# Designing a minibinder for a Propionibacteriaceae effector-binding domain-containing protein

Target sequence: MSISEPEILDFPGCPTVVVRGDKVPVDELTQFMDRAFTVLGDAIKEGRFRPDDVAFSRFDEPLGRLVTLEVGFPVETGLDEVLKFGDTVVFTSQLPAGTIATAKYKGGYDGLSEGWEQFREKVSDRGYDLGSPFWEAYDVGPLPGVLEEQLVTGLAVPVTRRQ

Starting binder, a 74-residue minibinder: MSKREEIREIIELNLELLRRFDYDGENIEDLVSLLLSAFANVRKYLAENGDEEIREDAKEFYREAREIVEEKLR

In silico complex, binder last:
């Protein structure tokens, strides 16, 4: 399991199309994810948006037993309007522009929280304060022939130089 | 291999990763990321390649994933 050396860059930002969960209990997360991706899939099939890259999760606060997140896809062009599928809302959000740190975590998900910790520590040691929201992208997910150590999760966090 | 066989193989792989994940009550963040990755991987693939004939496969994935997670959180 490994974490790449952090890269600091000026990110131009990108629009996203997402479903948001606010303080979702972990024991309800499968229900949230199923509903979210069902609705996102229906919107894609209806031609309401086109994914530009892999799926991602954006977090406005640290993970815990209650999860606040946006799940969805980067897009070139956001929605013309907010979409409502019953109580589920699909809307245009963003991965915000600014100075960010990025890294690639390679390994199984049982080490991902430690990968995040090492990444954050390396960025902080370079003299940066870490902000929010932060996100992870599922670059190489579980597919036939992919070993667990070959899984790749992209990590990103906004940063500001410490004065 | 047909598209449906490929989708089923992806579903079974992600379910097996969920089953094998050793939740110890403290690694909640890793469980969350595994769930997000599993749903994103399977559901994105279904949305891009799936059609009406595979909707039952998607429902089965959800039901089995839910049962696995409920058991781990007991």
């Amino acid at each position: 399991m490994s974490i790449s050396e952090p890269e600091i860059l000026d990110f131009p930002g990108c629009p996203t199309v997402v479903v948001r969960g606010d303080k979702v209990p972990v024991d309800e997360l499968t229900q949230f994810m199923d509903r979210a991706f069902t609705v996102l899939g229906d919107a894609i099939k209806e031609g309401r948006f086109r994914p530009d890259d892999v799926a991602f999760s954006r977090f406005d606060e640290p993970l815990g037993r209650l999860v606040t997140l946006e799940v969805g896809f980067p897009v070139e062009t956001g929605l013309d309007e907010v979409l409502k599928f019953g109580d589920t809302v699909v809307f245009t959000s963003q991965l915000p522009a600014g100075t960010i740190a990025t890294a690639k975590y390679k390994g199984g998900y049982d080490g991902l929280s430690e990968g995040w910790e090492q990444f954050r520590e390396k960025v902080s040691d370079r003299g940066y304060d870490l902000g929010s929201p932060f996100w992870e992208a599922y670059d190489v997910g579980p597919l036939p022939g992919v070993l667990e150590e070959q899984l790749v999760t992209g990590l990103a966090v906004p940063v500001t130089r410490r004065q | 291999m047909s598209k449906r066989e490929e989708i089923r193989e992806i579903i079974e792989l992600n379910l097996e990763l969920l089953r094998r994940f050793d939740y110890d009550g403290e690694n909640i963040e890793d469980l969350v990321s595994l769930l997000l990755s599993a749903f994103a991987n399977v559901r994105k693939y279904l949305a891009e390649n799936g059609d009406e004939e595979i909707r039952e496969d998607a429902k089965e994935f959800y039901r089995e994933a839910r049962e696995i997670v409920e058991e781990k959180l007991r």

All structures and effects on binding described here were computed, not measured in experiments.

## Helices 1 and 2 and their neighbors

Round 1 put valine in place of the binder's Leu13, which lay against the target's Pro142–Leu143–Pro144 loop, and glutamate in place of Lys44, which touched target Phe73. Predicted affinity improved, and this variant became the running best. Both new residues kept the old contacts, and binder Leu17 reached target Tyr109. A smaller side chain may have let helix 1 settle closer, but neither edit was tested alone.

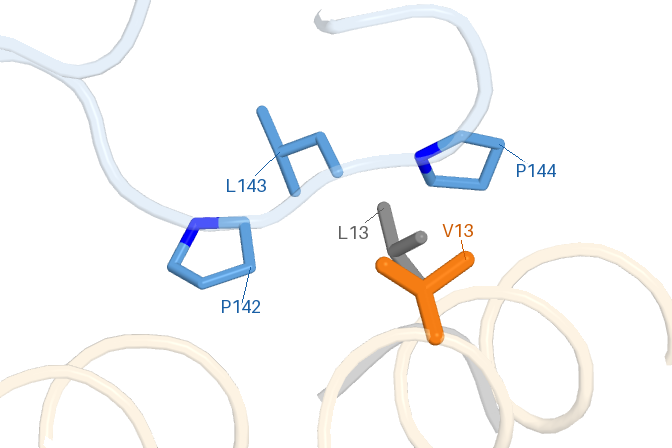
Valine in place of Leu13 beside target Pro142, Leu143 and Pro144, with the old side chain gray, the new one orange and target residues blue. The close-ups each come from a single predicted structure, whose polar contacts are dashed; some don't hold up in repeat predictions, and the text doesn't count them.

Round 2 tried lysine in place of Ser33, a hydrogen-bond partner of target Glu136, and aspartate in place of Tyr62, which rested on target Thr30, Gln31 and Asp34. The predicted verdict was a severely impaired binder. Lys33 formed a salt bridge with Glu136 and reached target Leu63, Leu112 and Trp116, while Asp62 sat near the like-charged Asp34. Crowding at 33, or repulsion and lost aromatic packing at 62, probably outweighed the new bridge.

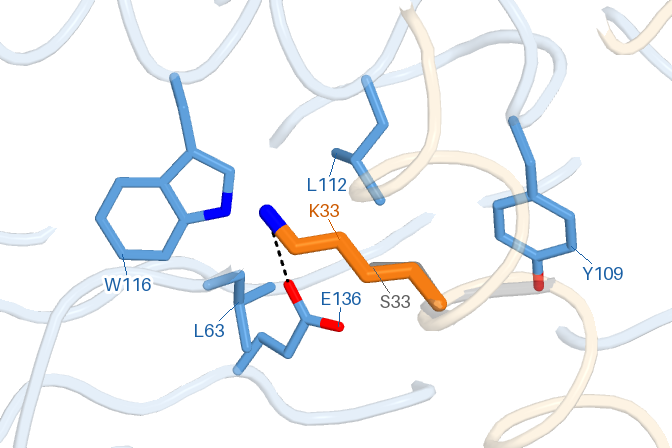
Lysine in place of Ser33 among target Leu63, Leu112, Trp116 and Glu136.

Round 3 introduced valine in place of Ile10, which touched target Leu143 and Pro144, and lysine in place of Phe39, which spanned target Thr30, Met33, Asp34 and Phe37. With these edits, modelled binding appeared greatly diminished. Val10 kept its partners. Lys39 paired with Asp34 but lost Phe37, suggesting that a salt bridge was a poor substitute for a ring on this greasy patch.

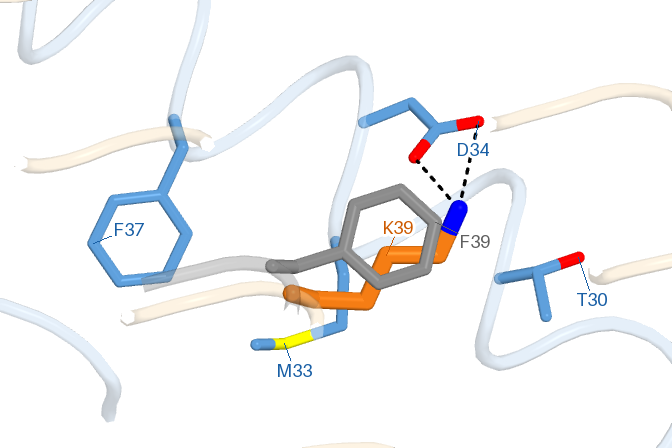
Lysine in place of Phe39 near target Thr30, Met33, Asp34 and Phe37.

Round 4 placed arginine in place of Glu9, which grazed target Pro144, and alanine in place of Val13, on the same target loop. Predicted binding stayed put, so neither edit was kept. Arg9 leaned on Pro144 and Ala13 lost Pro142, changes that were either minor or offsetting.

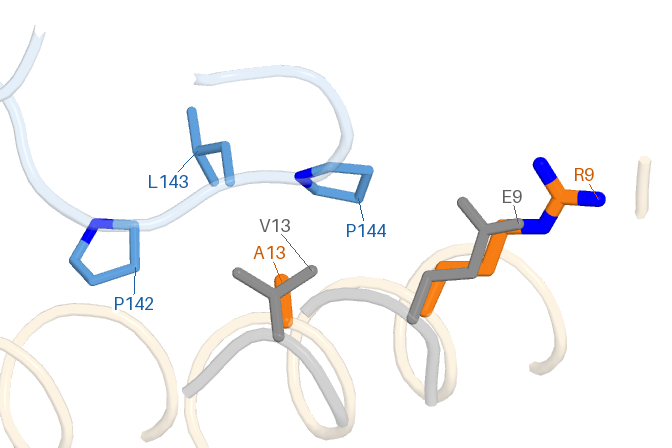
Alanine in place of Val13 and arginine in place of Glu9 beside target Pro142, Leu143 and Pro144.

## The rim and the central helix

Round 5 used threonine in place of Ile10, beside target Leu143 and Pro144, and valine in place of Leu73, beside target Val26 and Asp27. Versus the running best, this variant was predicted to be the stronger binder, and it took over. Thr10 only skimmed the loop and Val73 kept its partners. Elsewhere, binder Tyr23 reached target Val26, and binder Ile28 reached target Leu29 and Val67, so the gain may have been indirect.

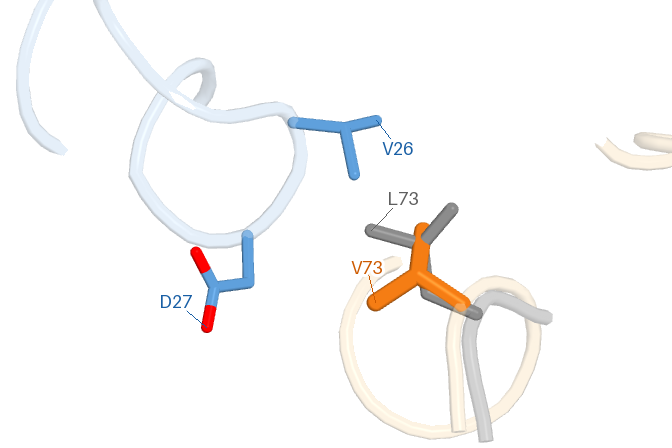
Valine in place of Leu73 next to target Val26 and Asp27.

Round 6 tested aspartate in place of Glu29, which touched target Leu63, and tyrosine in place of Arg55, which bridged to target Asp42 but lay near the like-charged Lys45. Computed affinity was essentially unaltered, and the edits were dropped. Asp29 still met Leu63, while Tyr55 made no lasting contact. Losing an attraction and a repulsion together may have balanced out.

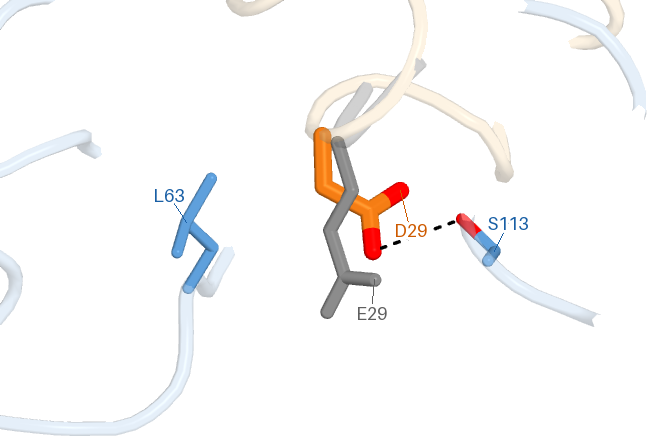
Aspartate in place of Glu29 near target Leu63 and Ser113.

Round 7 combined methionine in place of Leu17, leucine in place of Ser33 and lysine in place of Leu36. Leu17 had touched target Pro142 and Glu148, Ser33 had bonded to target Glu136, and Leu36 had nestled among target residues including Met33, Phe37, Val71 and Tyr138. The prediction was a badly impaired binder, with no reliable placement on the target. New contacts could not be read, but burying a charge at 36 and losing the hydroxyl at 33 were plausible causes.

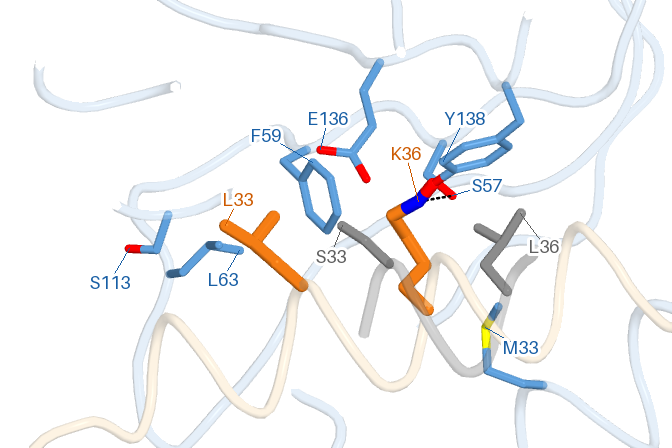
Lysine in place of Leu36 and leucine in place of Ser33, with target Met33, Phe59, Glu136 and Tyr138.

Round 8 brought phenylalanine in place of Tyr23, which touched target Val26, and glutamate in place of Ala47, which lay against target Gly41 and Ile44. Predicted binding appeared diminished. Phe23 hardly reached Val26, Glu47 lost Ile44, and binder Ile28 lost target Leu29 and Val67. Looser nonpolar packing at both ends of helix 2 was a possible explanation.

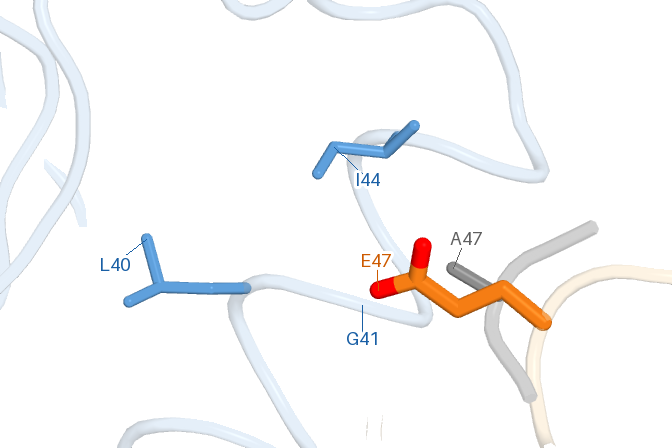
Glutamate in place of Ala47 beside target Leu40, Gly41 and Ile44.

Round 9 put proline in place of Ser33, which contacted target Glu136 and Tyr138, and leucine in place of Ala47, by target Gly41 and Ile44. Modelled binding went down sharply. The binder shifted, and neither new residue held a stable contact. Proline has no hydroxyl and no backbone amide hydrogen, so it probably both removed the Glu136 bond and strained helix 2.

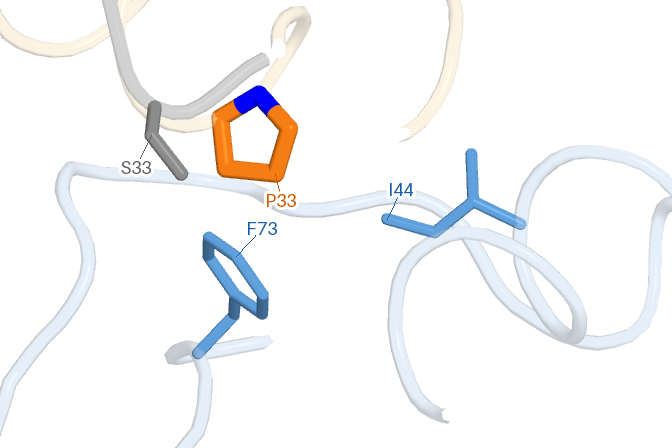
Proline in place of Ser33, with the old binder overlaid on the new pose and target Ile44 and Phe73 drawn.

## The surface around target Phe37

Round 10 made three edits: alanine in place of Leu36, in the pocket by target Met33, Phe37 and Tyr138; serine in place of Ala40, against target Phe37; and leucine in place of Val73, by target Val26 and Asp27. The variant was predicted to bind more strongly and became the running best. Ala36 retained only Met33 and Tyr138, while Ser40 and Leu73 kept their partners. Binder Asn41 reached target Leu143, and the backbone of binder Gly50 bonded to target Lys45. Less bulk at 36 may have let the helix seat better.

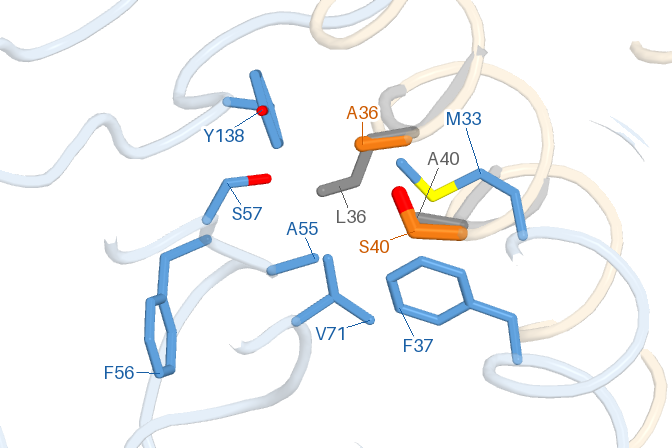
Alanine in place of Leu36 and serine in place of Ala40 near target Met33, Phe37 and Tyr138.

Round 11 tried phenylalanine in place of Arg43, which bridged to target Asp34, bonded to Thr38 and rested on Phe37, plus tryptophan in place of Asp51, which had no regular partner. Predicted affinity was about the same, and the running best stood. Phe43 lay against Phe37 and Thr38, and Trp51 found nothing to hold. The arginine's polar bonds therefore seemed dispensable.

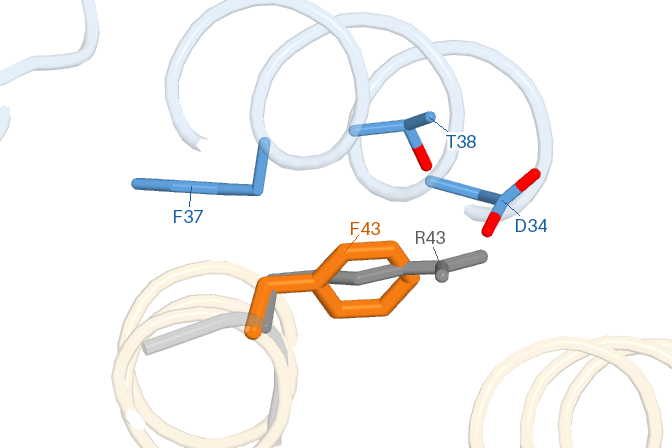
Phenylalanine in place of Arg43 beside target Asp34, Phe37 and Thr38.

Round 12 introduced aspartate in place of Glu44, which touched target Phe73, and isoleucine in place of Ala47, by target Gly41 and Ile44. The computed verdict was an equivalent binder, which was not adopted. Asp44 scarcely reached Phe73, while Ile47 kept both partners, suggesting room for a larger nonpolar group at 47.

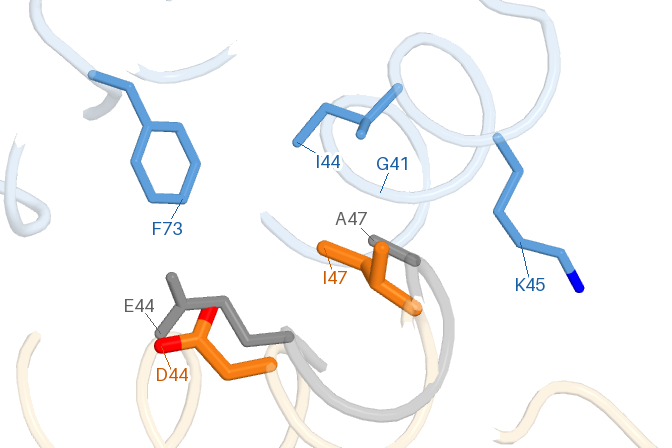
Isoleucine in place of Ala47 and aspartate in place of Glu44, with target Gly41, Ile44, Lys45 and Phe73.

Round 13 used alanine in place of Ile28, which touched target Val26, Leu29 and Val67, and tyrosine in place of Ser40, against target Phe37. Predicted binding appeared unaffected, and the edits were set aside. Ala28 only brushed Val26, whereas Tyr40 added target Val54, Ala55, Phe73 and Tyr138. Packing gained at one site may have offset packing lost at the other.

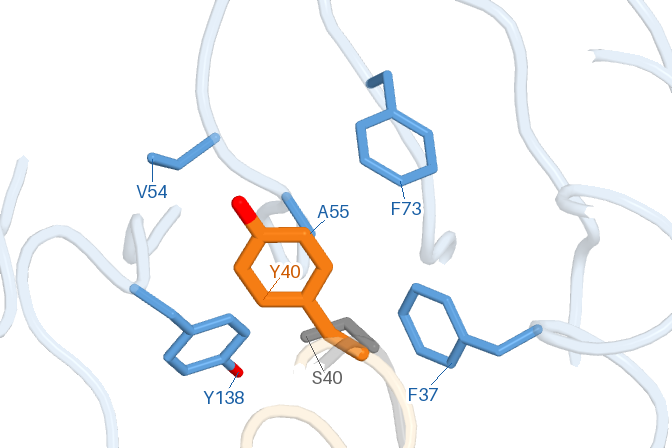
Tyrosine in place of Ser40 among target Phe37, Val54, Ala55, Phe73 and Tyr138.

Round 14 tested isoleucine in place of Thr10, which skimmed the target's Pro142–Pro144 loop, and alanine in place of Arg43, which engaged target Asp34, Phe37 and Thr38. Computed binding went up, making this the running best. Ile10 regained Leu143 and Pro144, and Ala43 touched only Phe37. Firmer loop packing or removal of a long, flexible side chain could have helped; as in round 11, the salt bridge seemed unnecessary.

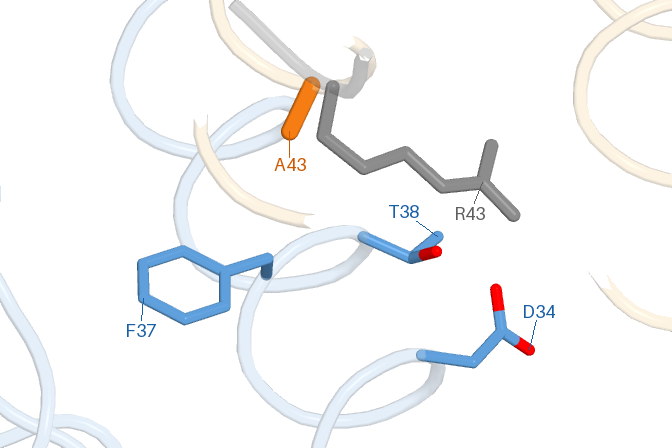
Alanine in place of Arg43 near target Asp34, Phe37 and Thr38.

## The binding face of helix 2

Round 15 put threonine in place of Ile28, which met target Val26, Leu29 and Val67, and tryptophan in place of Leu35, which met target Leu29 and Met33. Versus the running best, this was predicted to be a much weaker binder. Thr28 kept only Val26. Trp35 added target Thr30, but binder Tyr62 lost that contact. Since alanine at 28 had been tolerated in round 13, albeit alongside Tyr40, the bulky tryptophan was the likelier cause.

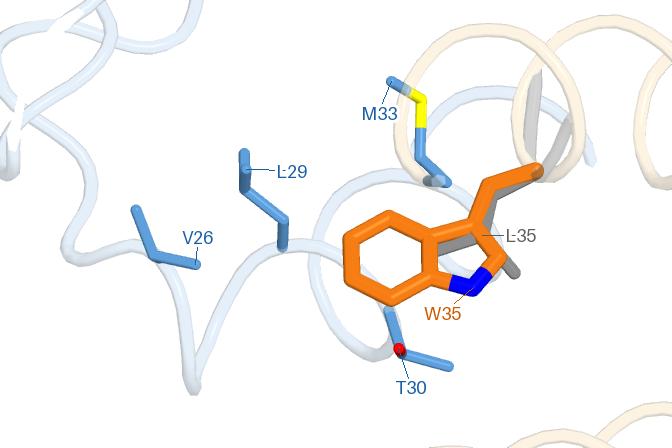
Tryptophan in place of Leu35 beside target Val26, Leu29, Thr30 and Met33.

Round 16 brought phenylalanine in place of Ser37, which bonded to target Tyr109 and touched Tyr138, and methionine in place of Phe39, on target Thr30, Met33, Asp34 and Phe37. Predicted affinity was heavily compromised. Binder Phe37 lost Tyr109 and lay along target Tyr138, Val140, Gly141 and Pro142, while Met39 lost Thr30. As in round 3, binder Tyr62 lost target Thr30 and Gln31, hinting that the ring at 39 supported it. The missing hydrogen bond may also have mattered.

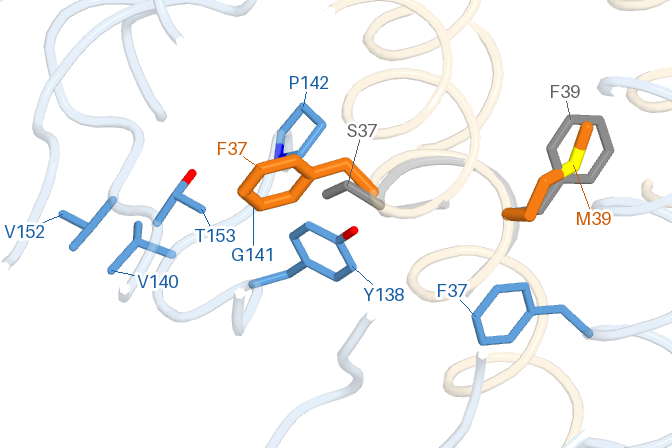
Phenylalanine in place of Ser37 and methionine in place of Phe39, with target Phe37, Tyr138, Val140, Gly141 and Pro142.

Round 17 tried phenylalanine in place of Ser33, which contacted target Tyr109 and Glu136, and tyrosine in place of Glu44, on target Phe73. The modelled verdict was a greatly impaired binder. Phe33 touched only target Leu112, while Tyr44 kept Phe73 and added target Pro51. Every replacement of Ser33 had accompanied a large predicted loss, suggesting a need for a small hydrogen-bonding residue, although none was tested alone.

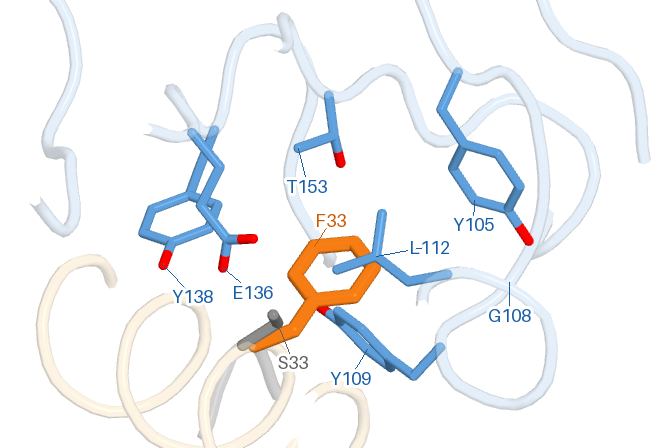
Phenylalanine in place of Ser33 near target Tyr109, Leu112, Glu136 and Tyr138.

Round 18 combined leucine in place of Ala36, which touched target Met33 and Tyr138, with tyrosine in place of Ser40, on target Phe37. Predicted binding appeared diminished. Leu36 added target Phe59 and Leu69, and Tyr40 bonded to the backbone of target Phe56 and Gly72, but binder Val32 lost target Phe59 and Val67. Tyr40 had been tolerated beside Ala36, so two large residues one turn apart may have overfilled the site.

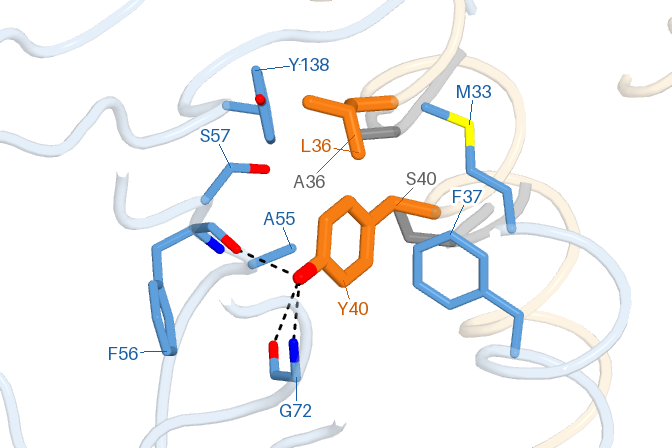
Tyrosine in place of Ser40 and leucine in place of Ala36, with target Met33, Phe37, Phe56, Gly72 and Tyr138.

## The complete interface

The best design overall came from round 14: MSKREEIREIIEVNLELLRRFDYDGENIEDLVSLLASAFSNVAEYLAENGDEEIREDAKEFYREAREIVEEKLR

It carried Val13, Ala36, Ser40, Ala43 and Glu44, with positions 10 and 73 back at their starting residues. Its predicted binding was far better than that of the starting design, and its interface was modelled with confidence.

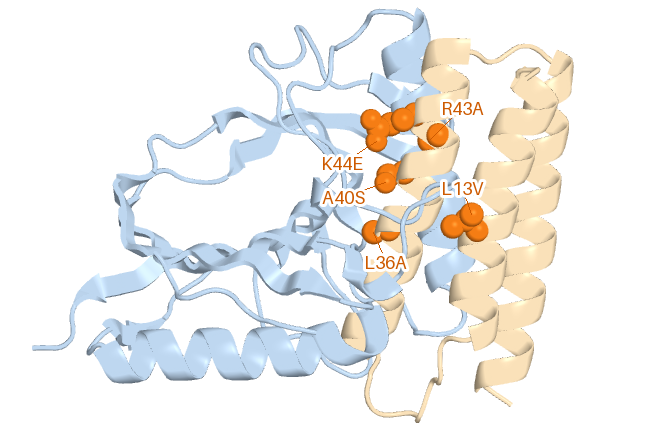
The whole final complex, with the target pale blue, the binder pale orange and side chains that differ from the start as orange spheres.

## What the target wants

Because edits came in groups, these preferences are inferences. The predictions favored a central helix with small serines at binder positions 33 and 37, hydrogen-bonded to target Glu136 and Tyr109, respectively. They favored an aromatic residue at 39 against target Met33 and Phe37, with binder Tyr62 alongside, and moderate aliphatic residues at 28, 32 and 35 around target Leu29. Small residues suited 36, 40 and 43. In the best model, binder Ile10, Val13 and Leu17 lined the target's Pro142 loop, binder Asn14 and Asn41 bonded to its backbone, and binder Asp30 bonded to target Ser113.

The predictions disfavored replacing Ser33, Ser37 or Phe39, putting tryptophan at 35, placing charge at 36, 47 or 62, and enlarging 36 and 40 together. Close fit along helix 2 appeared to matter more than extra contacts or salt bridges.